Q: The target is the Holliday junction nuclease RuvC from unclassified Caudoviricetes.

Target sequence: MNDECFRIVGIDPGSHCFGISVIDYDFEKKKFILRHAETFHANRVLTETSMELVLGDRGARHSKCREFLIERLNYFAPQLVSCESAYMKLKFVSAFQSLVEGIVMAREAVWAYKNTLPLFLIDPPTAKKAVGAPGRGGDKESVRKAIKLLIKEKKLLVDDDVVIDDLDEHSIDSIAIGFWLCLKWQLELQGII

Starting minibinder: ERERERERRRELFRAMKSALHDLFLFFHSLDNNSSSSSSSSKEAVTSYYNFLVRYLRSSFSSTSASDDSRELFTAFIASLRDLALRFLRR

Predicted complex (target, then binder):
Amino acid sequence: MNDECFRIVGIDPGSHCFGISVIDYDFEKKKFILRHAETFHANRVLTETSMELVLGDRGARHSKCREFLIERLNYFAPQLVSCESAYMKLKFVSAFQSLVEGIVMAREAVWAYKNTLPLFLIDPPTAKKAVGAPGRGGDKESVRKAIKLLIKEKKLLVDDDVVIDDLDEHSIDSIAIGFWLCLKWQLELQGII
Amino acid sequence: ERERERERRRELFRAMKSALHDLFLFFHSLDNNSSSSSSSSKEAVTSYYNFLVRYLRSSFSSTSASDDSRELFTAFIASLRDLALRFLRR
Repeated sequence: MNDECFRIVGIDPGSHCFGISVIDYDFEKKKFILRHAETFHANRVLTETSMELVLGDRGARHSKCREFLIERLNYFAPQLVSCESAYMKLKFVSAFQSLVEGIVMAREAVWAYKNTLPLFLIDPPTAKKAVGAPGRGGDKESVRKAIKLLIKEKKLLVDDDVVIDDLDEHSIDSIAIGFWLCLKWQLELQGII
Repeated sequence: ERERERERRRELFRAMKSALHDLFLFFHSLDNNSSSSSSSSKEAVTSYYNFLVRYLRSSFSSTSASDDSRELFTAFIASLRDLALRFLRR
């Protein structure tokens, strides 16, 4: 990891589609730089039959997401990690239960990476507002458009190999979640950075 | 000569990164313990500020650094003081 950068990872914790983003604050440029965003598709990864028998289908997906997240945290070595919080908007208890299970798994993965590091939780509307998108009532492209505007205005720089239009909604949402923590970090350390 | 100065500047940023990380987590911990007395919290902030300043001075040799790096270091220390003072006024 670059010693001249402060790294934040954002997590969109879906059991089928698990999004992460990596944003650095470059101390020389005094700018945030989007380094990476991706979606892990747990539903596309074959699971050993014994794992599905022991854990069930949902448990097997969470186990795959956990393995993915731990590997990525060790690889990217972030200083801080944010994650979407449980948001009680769902009609079905099973959907809410799966979301809570994913968040607990993410917390345990962060603990496995660094046992003293808290997981910073944020509700989806607040994360969307952090990038300048409507917190509620926006269309499915509102967050992407807001991120593209941040990039156009040089409020967020982007590595050459990251193409915003190629990212799916889970990766895009993870960028908003990560950027929210970037702004919180910057605000609390205002006058230093 | 230029390579040595680039390495010293990297060392400065490494120390700044570590201090900022610890400070942010320290403020996060204070928010989680809001039931603590304000007098106890203010003593903790003062002690932590003093620790960070000592850590940074021990981690960065300003006597061998360029003028630009010394100015950055000095500004960073001043900013930490200002941040600590803002908390103490709460």

A: All structures and outcomes here come from computer prediction, with nothing measured in a lab.

Q: The start is our first reference. What does F13V do? The binder's F13, in helix 1, rests against target E4, F27 and E28.

A: It is predicted to weaken binding, and the model cannot place the variant reliably. Valine probably lacks the reach to cover these loop residues.

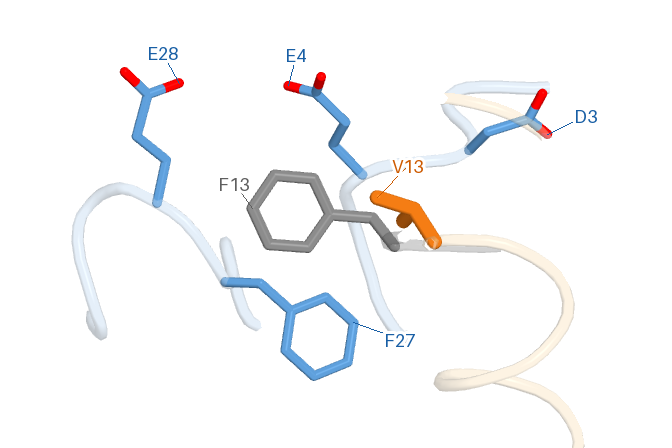
F13V near target D3, E4, F27 and E28, with the old side chain gray, the new one orange and the target's residues blue. Throughout, dashed lines are the polar contacts of just the one model drawn; the description keeps to bonds found in a majority of the models.

Q: Next is K17M/L23Y/L83K. Binder K17 hydrogen-bonds to the backbone of target N2 and C5 and lies against F6, F27 and Q79. L23 touches target L189, which L83, in helix 3, only grazes.

A: Predicted affinity is lower, with no dependable pose. Methionine cannot make lysine's side-chain hydrogen bonds, though the other mutations may share the blame.

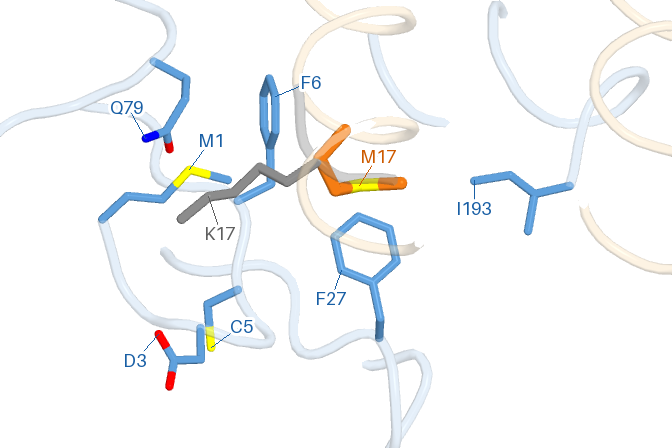
K17M among target M1, D3, C5, F6, F27, Q79 and I193.

Q: And F13R/H21I? Besides replacing F13, this removes a histidine that meets target F6, Q79 and L80 and hydrogen-bonds to Q79's backbone.

A: The modelled interaction gets weaker, and the placement is uncertain. Arginine might suit the target's nearby acids, but any gain apparently fails to offset the combined changes.

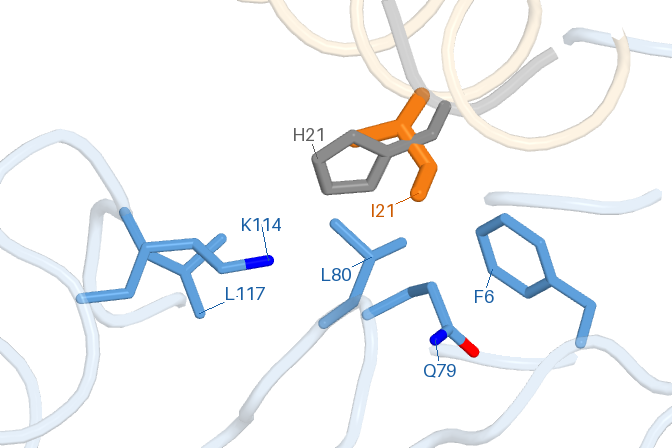
H21I beside target F6, Q79, L80, K114 and L117.

Q: What about F24I? This helix 1 phenylalanine contacts target L80, F120, L181, K184, W185 and E188.

A: Predicted binding is much stronger, and this becomes the reference. The pose shifts, with I24 against target F6, L80 and W185. Binder M16 gains target F27, F13 gains D3, and L20 trades I192 for F6, while K17 loses F6 and L23 loses L189. A smaller nonpolar side chain may let the whole helix settle better.

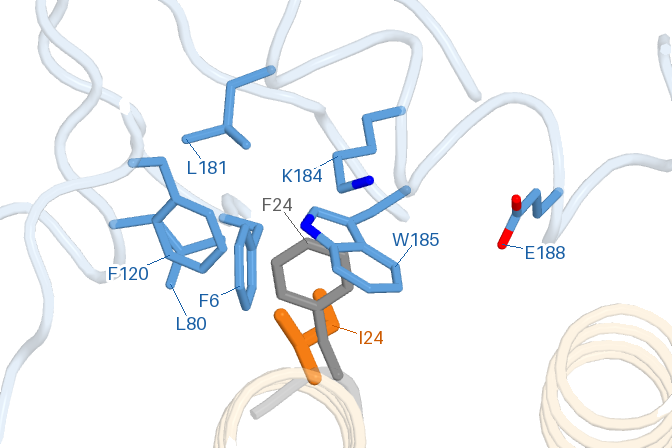
F24I with target F6, L80, F120, L181, K184, W185 and E188.

Q: Then comes R14F/F76Y/L83V. Binder R14 forms a salt bridge with target D3. In helix 3, F76 brushes target F27 and L83 leans on W185.

A: The modelled interface deteriorates sharply, leaving no trustworthy pose. Losing the charge pair and shortening the side chain against the tryptophan could both contribute.

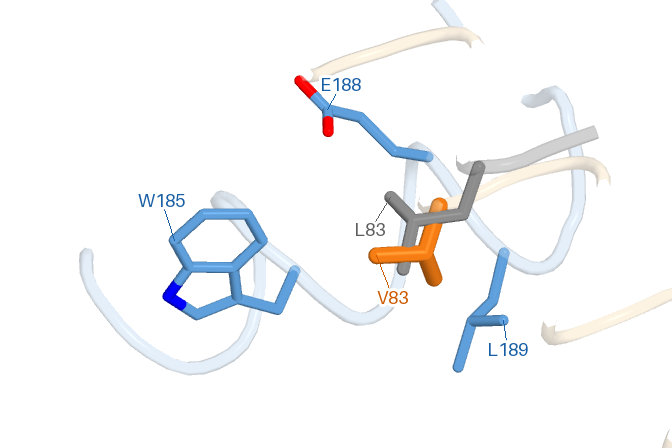
L83V, overlaid on the earlier pose, near target W185, E188 and L189.

Q: How does R14Y/L80V fare? R14 again pairs with target D3, while the binder's L80 has no consistent target contact.

A: Predicted affinity is far lower, and the binding position is unresolved. Both aromatic replacements remove the positive charge facing D3, a plausible shared cause, though neither comes alone.

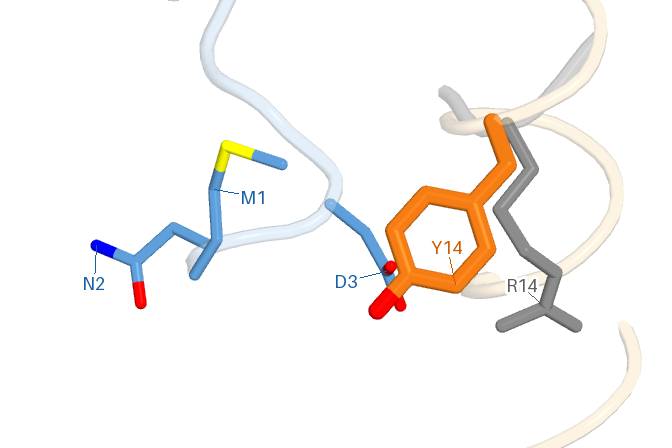
R14Y, overlaid on the earlier pose, near target M1, N2 and D3.

Q: Consider R10M/L20K/L25K, all in helix 1. R10 skims target D3, L20 sits on target F6 and F27, and L25 on P118.

A: This is predicted to weaken binding greatly, and no convincing complex emerges. The lysines would bring charges onto nonpolar surfaces, which is probably costly.

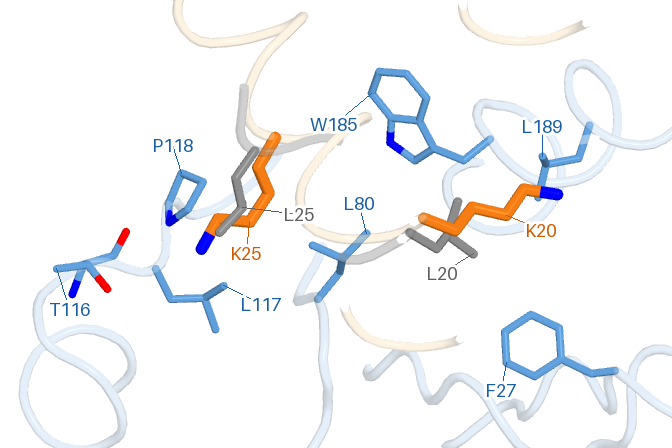
L20K/L25K, overlaid on the earlier pose, with target F27, L80, T116, L117, P118, W185 and L189.

Q: What happens with L25V/D31E/L85E? L25 touches target P118, while binder D31 and L85 have no regular partners on the target.

A: The modelled interface improves, and all three join the reference. V25 keeps P118, E31 forms a salt bridge with target K184, and E85 makes no lasting contact. Binder K17 regains F6 and I24 reaches F120, while H21 loses its packing against Q79 and L80. Glutamate's extra reach toward the lysine is a likely contributor, but no variant isolates it.

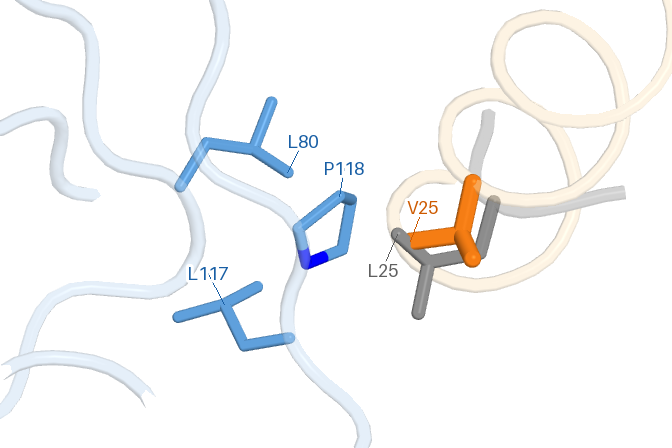
L25V beside target L80, L117 and P118.

Q: What does F13V do in this reference, where F13 covers target D3, E4, F27 and E28?

A: Predicted binding is much weaker. V13 retains only E4 and F27, and a new salt bridge from binder R86 to target E188 does not compensate. The ring's breadth seems to matter.

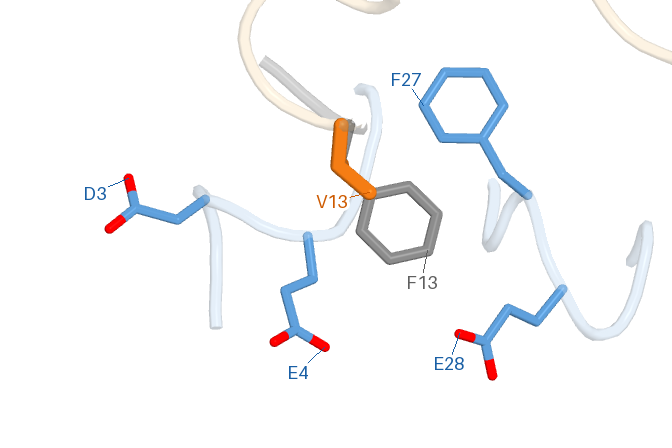
F13V with target D3, E4, F27 and E28.

Q: And M16Q? The helix 1 methionine lies against target F27.

A: Predicted affinity is considerably lower. Q16 touches target I192 instead, and binder L20 picks up E188, L189 and I192. Binder R9 and F13 lose target E28, and K17 loses D3. A polar amide probably suits the aromatic ring poorly, letting the helix slip.

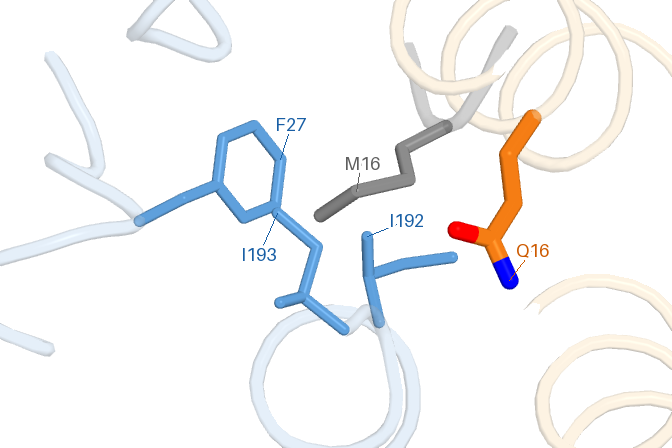
M16Q near target F27, I192 and I193.

Q: How about F13V/R90L? F13 has the same loop contacts, and the binder's terminal R90 sits near the similarly charged target K184.

A: The modelled interaction gets far weaker, without a reliable pose. Whatever repulsion R90L relieves, it does not rescue F13V.

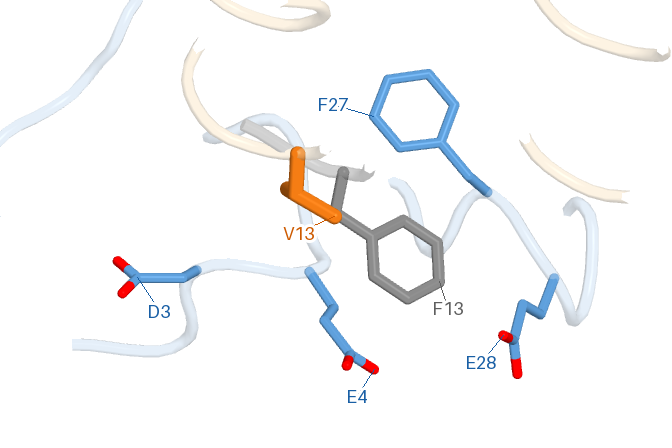
F13V alongside target D3, E4, F27 and E28.

Q: Now K17I/I24R/E31V. K17 hydrogen-bonds to target C5's backbone and touches D3, F6, F27 and Q79. I24 meets target F6, L80, F120 and W185, and E31 pairs with K184.

A: Predicted binding is far weaker, and the binder's location is unclear. The mutations remove a hydrogen bond and a salt bridge and put charge into a hydrophobic patch, any of which might be responsible.

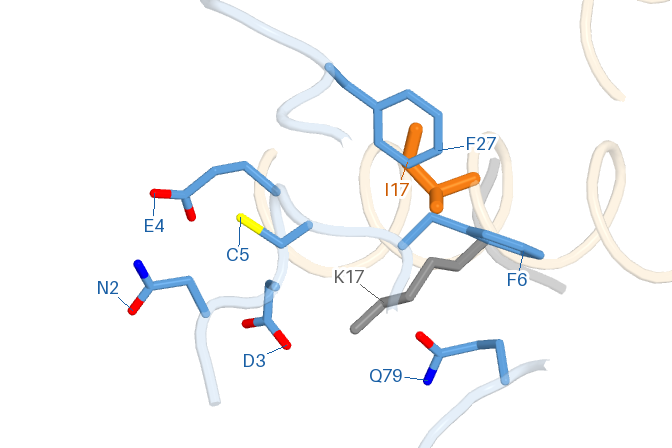
K17I, overlaid on the earlier pose, among target N2, D3, E4, C5, F6, F27 and Q79.

Q: What about H21T/S79D? H21 touches target F6 and hydrogen-bonds to Q79's backbone. Binder S79, in helix 3, makes no persistent target contact.

A: The pair is predicted to strengthen binding and enters the reference. T21 only grazes target F6, Q79 and L80, but D79 forms a salt bridge with target K30, and binder L72 gains E28. The new charge pair may explain the gain, although the mutations are not separated. Histidine's hydrogen bond appears dispensable.

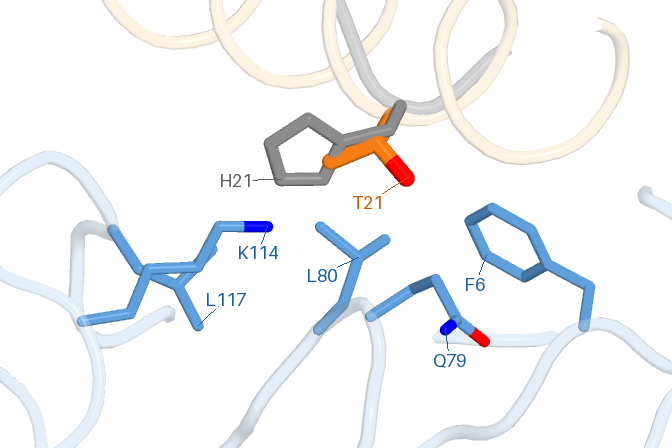
H21T beside target F6, Q79, L80, K114 and L117.

Q: Next is I24D/R90Y. I24 nestles against target L80, F120 and W185, and R90 remains near K184.

A: The modelled interface deteriorates badly, and no pose is dependable. Aspartate would probably be hard to bury in this greasy patch, as arginine would, though both come with other mutations.

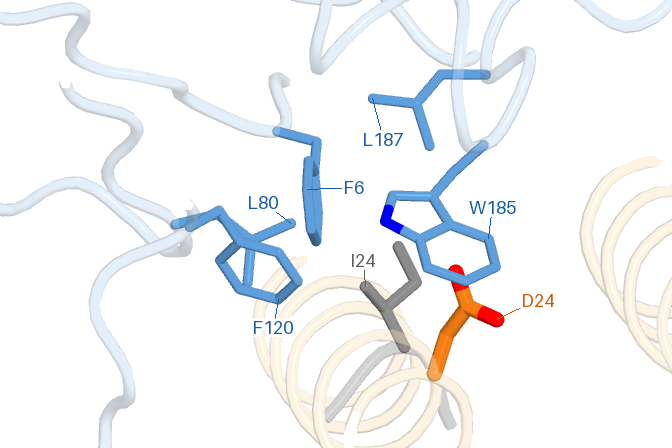
I24D, overlaid on the earlier pose, with target F6, L80, F120, W185 and L187.

Q: And M16R/L20F? Both binder residues touch target F27, and L20 also meets F6 and L187.

A: Predicted affinity is much lower, with the placement in doubt. Arginine may repeat glutamine's polarity problem, and phenylalanine may crowd the space that leucine fills.

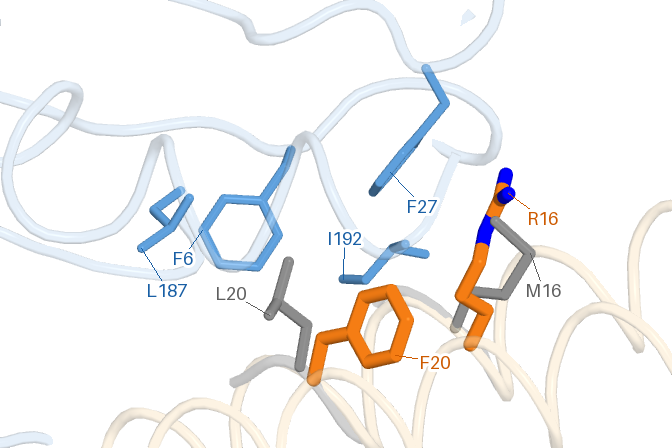
M16R/L20F near target F6, F27, L187 and I192.

Q: Which design is best overall?

A: The one carrying H21T/F24I/L25V/D31E/S79D/L85E. Its predicted binding is far stronger than the start's, and its interface is modelled with confidence.

Final sequence: ERERERERRRELFRAMKSALTDLIVFFHSLENNSSSSSSSSKEAVTSYYNFLVRYLRSSFSSTSASDDSRELFTAFIADLRDLAERFLRR

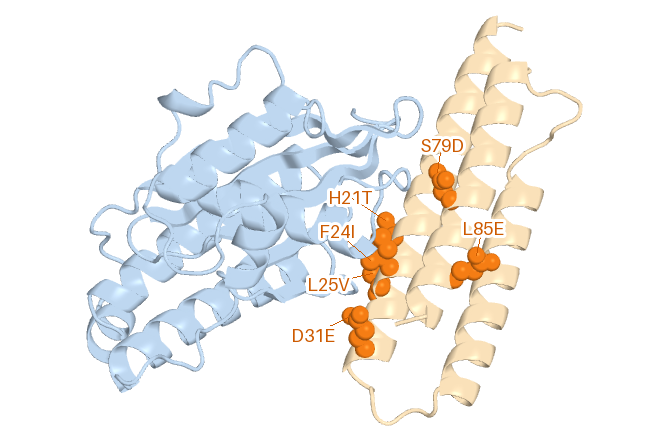
The final complex, with the target pale blue, the binder pale orange and side chains that differ from the start as orange spheres.

Q: What does this target want from a binder?

A: The predictions favor a nonpolar face on helix 1, with a broad aromatic at 13, methionine at 16 and leucine at 20 around target F27. Position 24 does better with isoleucine than phenylalanine against target L80, F120 and W185. These preferences are clearest at 13, 16 and 24, where single mutations are available. Binder V25 and H28 cover target P118, while binder F27, L83 and F87 surround W185.

Around this core, the favored design matches charges. Binder R9, R10 and R14 face target D3, E4 and E28, and K17 hydrogen-bonds to the backbone of target N2. Binder E31 and D79 pair with target K184 and K30, though their benefit is inferred from combined mutations.

The predictions argue against shrinking F13 or making position 16 polar. Less directly, they discourage charges at 20, 24 or 25, extra bulk at 20, and nonpolar or aromatic replacements for R14 and K17.